# A helical minibinder against a heme NO-binding domain

The target was a heme NO-binding domain-containing protein from Alteromonadaceae, and its sequence may represent one domain of the full protein.

Target sequence: MKGIIFQKLEMFVEQTWSEELWDELLLECNPKSGGAYTANALYDDNEFFQLVTSLCEKQGLEMVAAQRAFGQWLFAELLKMTPHDISGYTTTFSFLEAVENIVHVEVLKIHQDAVLPSFEFLEHSETHMKMVYRSPRQLCYFCEGLIEALAKHLNENISVRQIECEHEGHERCVLQLDRL

The site was largely helical and hydrophobic, lined by the target's Leu74, Phe75, Leu78, Phe95 and Leu146 and bordered by loops carrying Lys2, Asn40, Pro83 and Thr90. The starting binder, 69 residues long, approached it mainly through the first and third of its three helices.

Starting binder: SKEEEFERLWKEFEEKAEKYMETGSEKDKKEALKAAYELVKFMDENFGNVSDEFVYNFLFAYMFYLVLQ

Predicted structure:
Amino acid sequence: MKGIIFQKLEMFVEQTWSEELWDELLLECNPKSGGAYTANALYDDNEFFQLVTSLCEKQGLEMVAAQRAFGQWLFAELLKMTPHDISGYTTTFSFLEAVENIVHVEVLKIHQDAVLPSFEFLEHSETHMKMVYRSPRQLCYFCEGLIEALAKHLNENISVRQIECEHEGHERCVLQLDRL
Amino acid sequence: SKEEEFERLWKEFEEKAEKYMETGSEKDKKEALKAAYELVKFMDENFGNVSDEFVYNFLFAYMFYLVLQ
Repeated sequence: MKGIIFQKLEMFVEQTWSEELWDELLLECNPKSGGAYTANALYDDNEFFQLVTSLCEKQGLEMVAAQRAFGQWLFAELLKMTPHDISGYTTTFSFLEAVENIVHVEVLKIHQDAVLPSFEFLEHSETHMKMVYRSPRQLCYFCEGLIEALAKHLNENISVRQIECEHEGHERCVLQLDRL
Repeated sequence: SKEEEFERLWKEFEEKAEKYMETGSEKDKKEALKAAYELVKFMDENFGNVSDEFVYNFLFAYMFYLVLQ
């Protein structure tokens, strides 16, 4: 997991609760990084899960709710960084397809030896999308939070839910998106 | 080759976009958008004519992709 995600997690905790809470999470988890994250460096995914688990325990949150809230918060942060309204030329479905078909495919051509998250679109129409999110991080609820915030920003009423995989052996989530 | 130039432009875009995502500064924003514009302009045969709005959407899509890593 890239250090930028840990930096954003720190921001999320500090802005939503306090700097003191973030310091408590670090003290309890004692991560190998020491809580000093360089944006482009790679860190163990278990450090992230430990920090979020500690947050959940201290604040009385469910893991699902915490991941979705962070995903929604992070989407809002991404919007602050883009000065223009991105809604003019895309829908939730077309945006997710563009992320996979343009961004992820091009990253794989350049970074051929990298294991990268991917989307696979099993079914899609004007009203429904079934997609697979493949990631070593298994942050399915975080991905749901990001997509939910994207849909809301685009003024689309889309439900996002996880469907359990029928076949185990791959670190993946199956997401059902329905335009309501 | 076209492939080598594309790879160079993409790597420059990645570097500038990631730096902007870290710093949030106006300088880094301008550099990321410039790199995005040059990259998308190079890909013109795949996208047609490119608007400023498309360049912003492309940068946003990359940042969305990046947080899923």

All structures and changes in binding described here were computed from predicted interfaces, and none was measured. Each candidate was compared with its parent, the best design up to that point. Changes always refer to binder residues.

## The third helix and its neighbours

Checked in silico, F58Y looked like a step down in binding. The binder's Phe58, on helix 3, had packed against the target's Ile102. Tyrosine kept that contact and added a hydrogen bond to the target's Asn101, while the binder's Trp10 shifted from Val107 and Ile110 toward Ile102 and Val105. The new bond may not have repaid the cost of taking a hydroxyl out of water. The parent was kept.

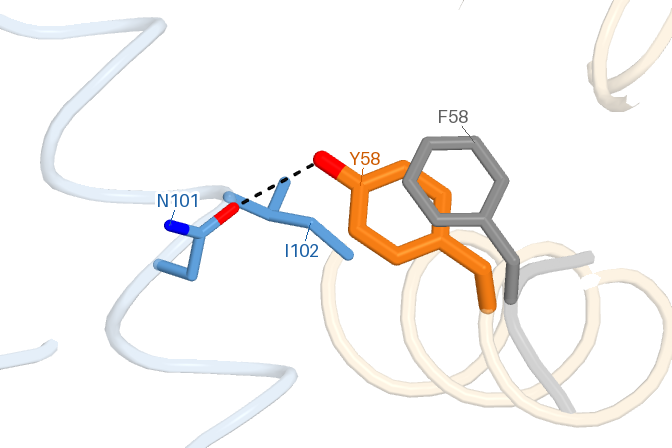
F58Y beside the target's Asn101 and Ile102, with the old side chain in gray, the new one in orange and target residues in blue. Here and below, any dashes link polar atoms that lie close in one sampled model; a bond that most other predictions lack is treated as absent in the text.

Applied together, E22K, Y56F, Y65K and V67I were predicted to be highly detrimental, and were not kept. No reliable pose emerged. In the parent, Glu22 had hydrogen-bonded to the target's Gln7, Tyr56 had rested on Pro83 and His84, and Tyr65 and Val67 had covered mostly nonpolar surface. Lysine at 65 plausibly suited the target's Val99 and Val103 poorly, but no change was isolated.

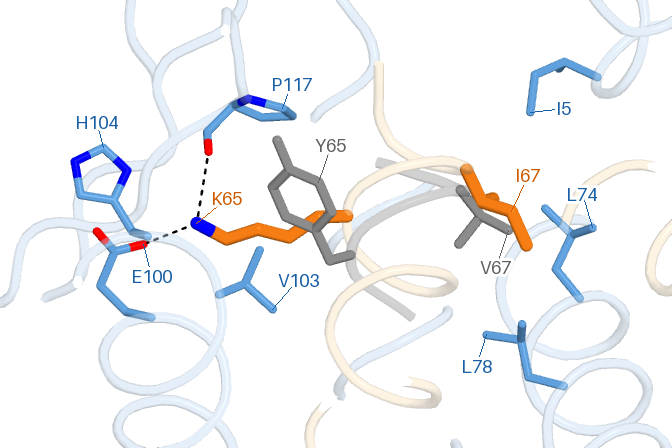
Y65K and V67I with the target's Ile5, Leu74, Leu78, Val103 and His104.

The candidate carrying Y20A and V67L was modelled to associate far less readily than the parent, which stayed. Its placement was also uncertain. Alanine could not supply the hydrogen bond from the binder's Tyr20 to the backbone of the target's Met81, and leucine may have been too long for the space Val67 filled among Ile5, Leu74, Leu78 and Leu146.

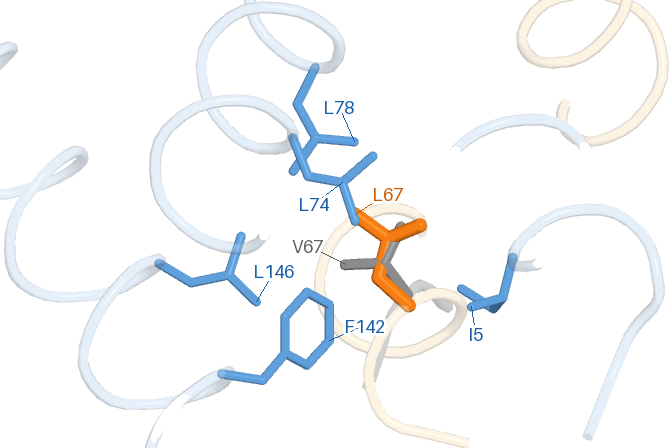
V67L among the target's Ile5, Leu74, Leu78, Phe142 and Leu146.

Between the parent and a candidate with E7D, E22D, Y56P and F58M, the better predicted binder was the candidate, which became the parent. The binder's Asp7 no longer reached the target's Ile110, Asp22 kept Ala39 but lost the bond to Gln7, and Pro56 and Met58 only grazed Pro83 and Ile102. These thinner contacts did not explain the gain. Proline is often tolerated at the start of a helix, so it may have helped shape helix 3.

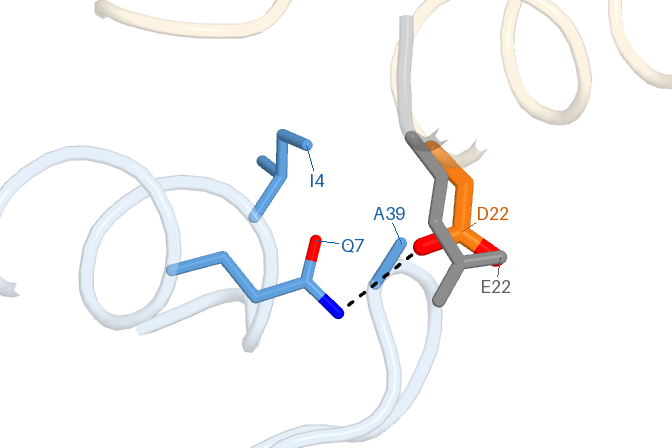
E22D near the target's Ile4, Gln7 and Ala39.

## The polar rim and the hydrophobic centre

With E18A and M58E, predicted affinity fell sharply, and the parent stood. The binder's Glu18, on helix 1, had formed a salt bridge with the target's Lys2 and a hydrogen bond with Asn40, and alanine made neither. Glu58 brought a charge near Tyr89 and Ile102 while scarcely contacting them. Either change could have been costly.

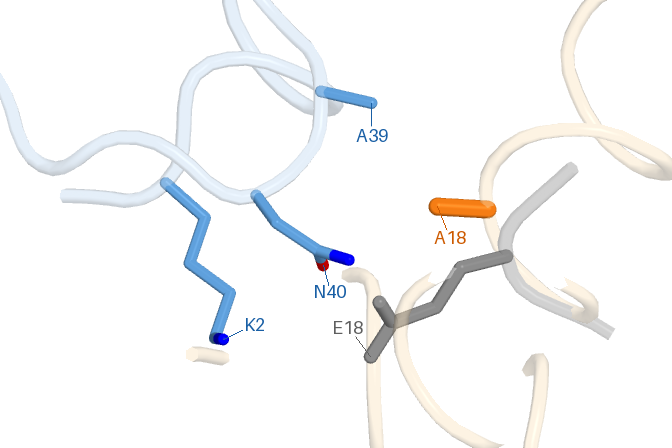
E18A beside the target's Lys2, Ala39 and Asn40.

The combination of Y20E, K29R, L33I and F64W was a large computed loss for binding and was set aside. It gave no dependable pose. In the parent, Tyr20 had engaged the target's Met81, Lys29 had lain on Pro83, and Leu33 had made no lasting contact. Phe64 had sat among the target's Phe95, Leu96, Val99 and Leu146, a pocket possibly too tight for tryptophan.

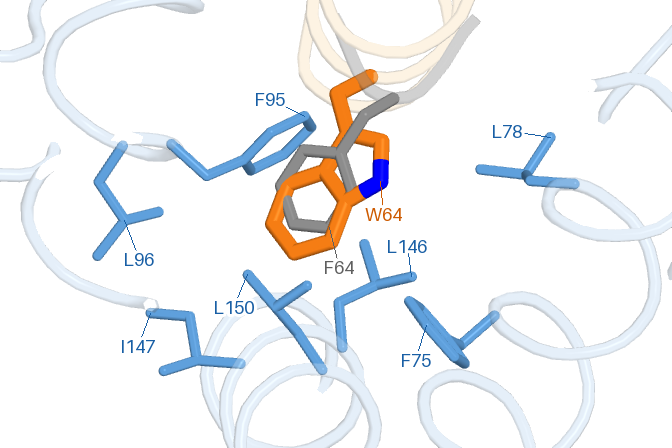
F64W among the target's Phe75, Leu78, Phe95, Leu96 and Leu146.

Tested alone in silico, F64L looked like a major downgrade, so Phe64 stayed. Leucine still touched the target's Phe95, Val99 and Leu146, but exchanged Leu96 for Leu78, and the binder's Trp10 lost its hydrogen bond to Glu106. Hydrophobicity alone was apparently insufficient here, and the flat phenyl ring probably filled the pocket better.

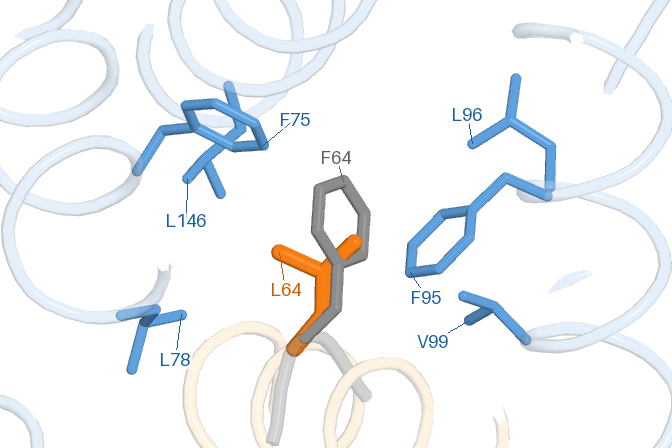
F64L with the target's Phe75, Leu78, Phe95, Leu96, Val99 and Leu146.

Introduced into the same parent, E18A and Y62E were predicted to harm binding and were not carried forward. Ala18 again lacked the polar links to the target's Lys2 and Asn40. On helix 3, Tyr62 had packed against the target's Ile102, whereas glutamate merely brushed Val103. A carboxylate seemed a poor cover for this nonpolar patch, although the two effects could not be separated.

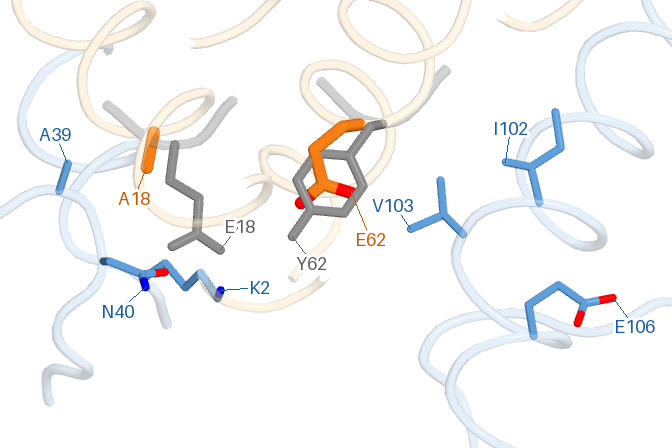
E18A and Y62E with the target's Lys2, Asn40, Ile102, Val103 and Glu106.

## The surface from Met81 to Phe95

The candidate with K29Q and N57K was computed to associate more readily than the parent and replaced it. On helix 2, Gln29 retained the contact with the target's Pro83 and added a hydrogen bond to the backbone of Met81. Asn57 had bonded to the target's Thr90, and lysine kept that bond, added one to Ser94 and packed against Thr90 and Phe95. Its long carbon chain and polar tip seemed suited to this mixed surface, though Gln29 may have shared the credit.

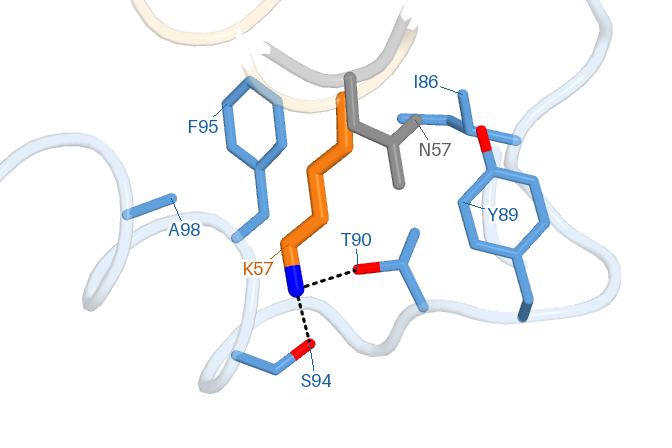
N57K near the target's Tyr89, Thr90, Ser94 and Phe95.

Of the new parent and its F60L variant, the stronger modelled binder was the variant, which was carried forward. Leucine preserved the packing against the target's Phe75, Leu78, Leu79, Ile86 and Phe95, giving up only Thr82. Nearby, the binder's Lys57 gained Tyr89 and Met63 gained Leu78. The smaller side chain may have let helix 3 settle more comfortably.

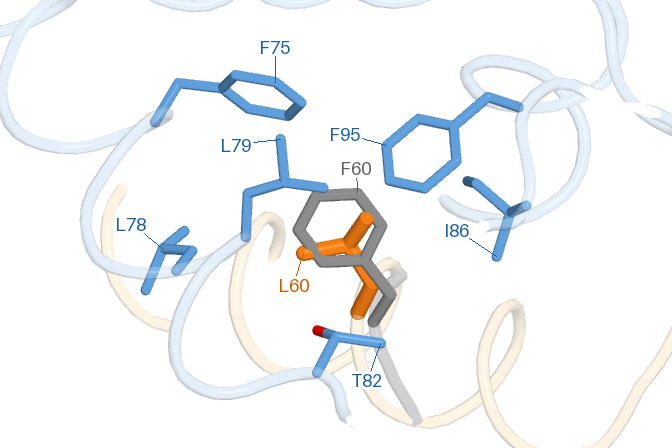
F60L among the target's Phe75, Leu78, Leu79, Thr82, Ile86 and Phe95.

## The pocket around Leu146 and Leu78

Predicted affinity diminished with F64M and Q69T, so the parent remained. Met64 held the target's Phe95 and Leu146 but lost Phe75, Leu96 and Val99, consistent with a need for the ring. At the binder's C-terminus, the shorter threonine gave up the hydrogen bond from Gln69 to the target's Ser118, which may also have contributed.

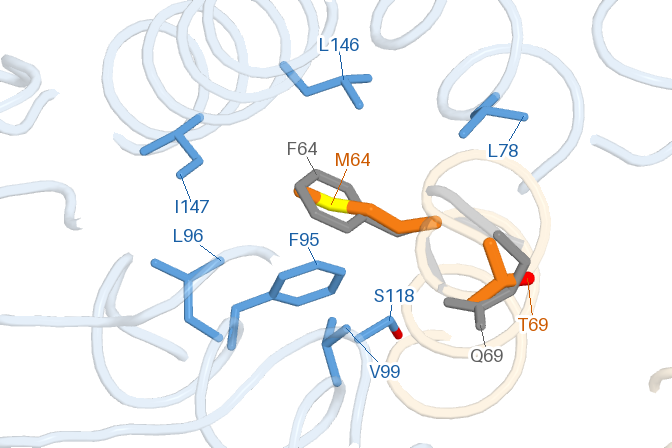
F64M and Q69T with the target's Phe95, Leu96, Val99, Ser118 and Leu146.

F54Y with V67I was a heavy predicted loss for binding and was dropped. Neither residue at the binder's loop position 54 contacted the target steadily. Ile67 kept valine's contacts with the target's Leu74, Leu78 and Leu146 and added Ile5, while the Trp10 bond to Glu106 and the Lys57 contact with Tyr89 disappeared. Crowding at 67 would fit the earlier enlargements there, but each came with other changes.

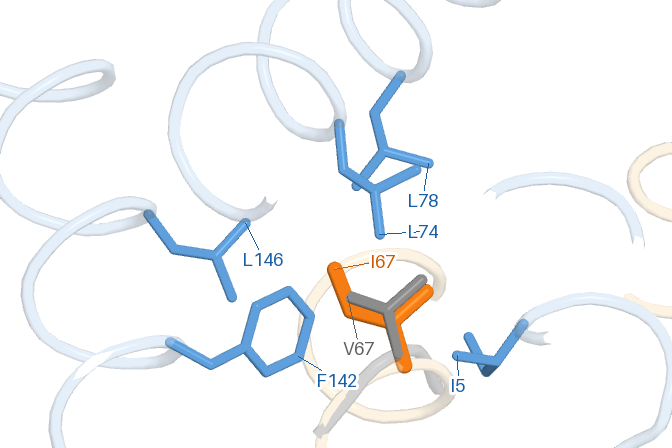
V67I among the target's Ile5, Leu74, Leu78, Phe142 and Leu146.

Examined computationally, P56Y with M63H looked like a severe setback, and the parent was retained. Tyr56 packed on the target's His84 as proline had. His63 kept Met81 but lost Leu78, and the salt bridge from the binder's Glu18 to Lys2 was also lost. A polar imidazole was probably a poor substitute for methionine here, although removing the proline may have mattered too.

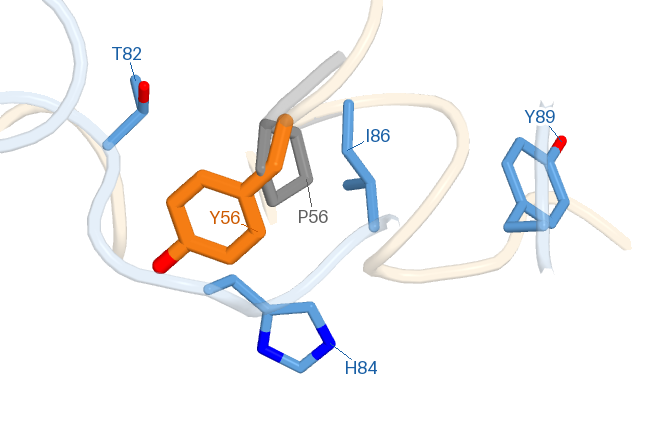
P56Y near the target's Thr82, His84, Ile86 and Tyr89.

## The first helix and the length of the third

Placed in this binder, E18Y and F54V were predicted to be unfavourable, leaving the parent unchanged. Tyr18 packed against the target's Lys2, Ala39 and Asn40, but replaced the salt bridge to Lys2 with a hydrogen bond. As with alanine, the missing charge may have counted. Val54 made no steady target contact, so any effect it had was probably indirect.

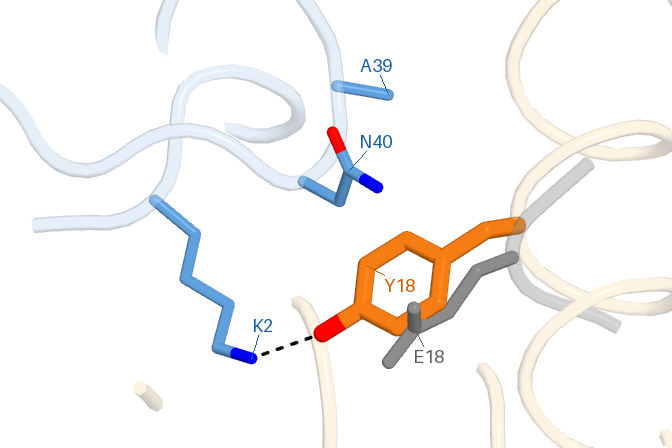
E18Y beside the target's Lys2, Ala39 and Asn40.

A candidate with F6L, E14L, L60F and L66E was modelled to associate less readily than the parent and was not adopted. Leu6 lost the target's Val105. Leu14 relieved a like-charge approach to Glu106 and packed against it, Val107 and Ile110, but surrendered the salt bridge to Lys109. Glu66 gained a salt bridge to Lys2, and Phe60 regained Thr82. Restoring phenylalanine reversed a change favoured in isolation, which plausibly explained part of the decline.

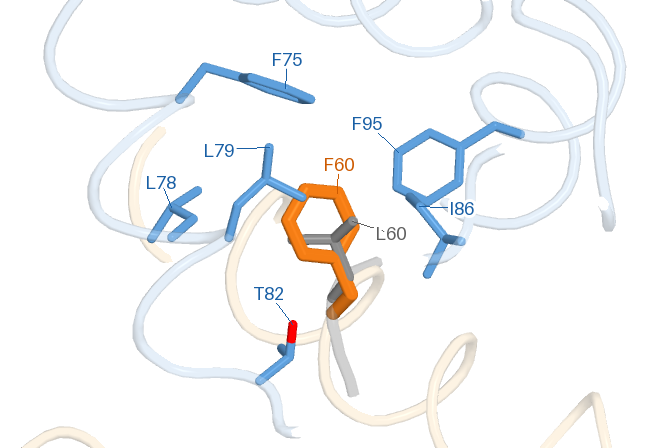
L60F with the target's Phe75, Leu78, Leu79, Thr82, Ile86 and Phe95.

Between the parent and a candidate with A61R, F64W, Y65F and L68E, the parent was by far the better predicted binder and was kept. The candidate could not be placed reliably. Ala61 had fitted against the target's Phe95 and Ala98, Tyr65 against Ile102, Val103 and Glu106, and Leu68 among Phe119, Tyr133, Phe142, Cys143 and Leu146. Charges at 61 and 68 and added bulk at 64 were all plausible conflicts with this hydrophobic surface.

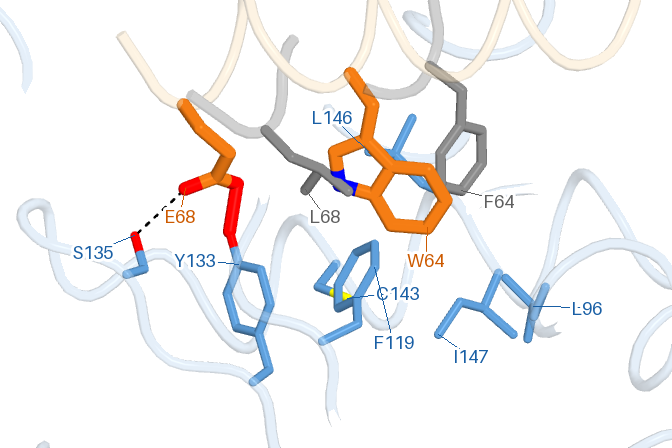
F64W and L68E with the target's Leu96, Phe119, Tyr133, Cys143 and Leu146.

## What the target asks of a binder

The best design carried E7D, E22D, K29Q, Y56P, N57K, F58M and F60L. It was predicted to bind far better than the starting design, with a confidently modelled interface.

Final binder: SKEEEFDRLWKEFEEKAEKYMDTGSEKDQKEALKAAYELVKFMDENFGNVSDEFVPKMLLAYMFYLVLQ

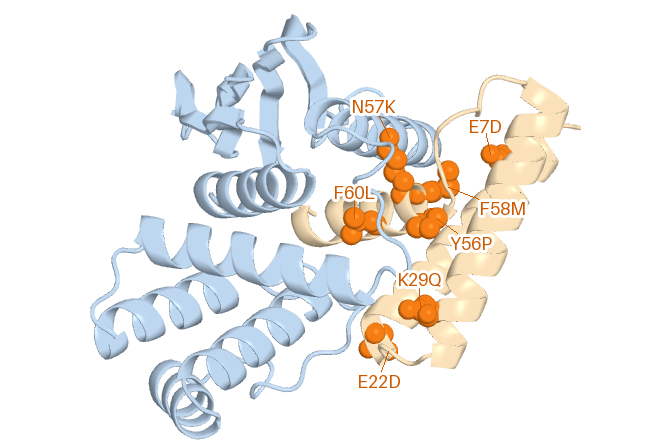
The final complex, with the target in pale blue, the binder in pale orange and side chains that differ from the start as orange spheres.

The predictions favoured a closely fitted hydrophobic face on the binder's third helix. The firmest evidence, from single changes, supported leucine over phenylalanine at 60 and phenylalanine over leucine at 64. Combined changes were consistent with keeping Ala61 small, Val67 compact, Met63 and Leu68 nonpolar, and tyrosine at 62 and 65.

Around this core, the favoured design placed a carboxylate at 18 against the target's Lys2, hydrogen-bond donors at 20 and 29 toward the backbone of Met81, and lysine at 57 toward Thr90 and Ser94. The predictions argued against charges on the hydrophobic face, tyrosine at 58 and larger residues at 64 or 67, and additional contacts alone did not assure better computed binding.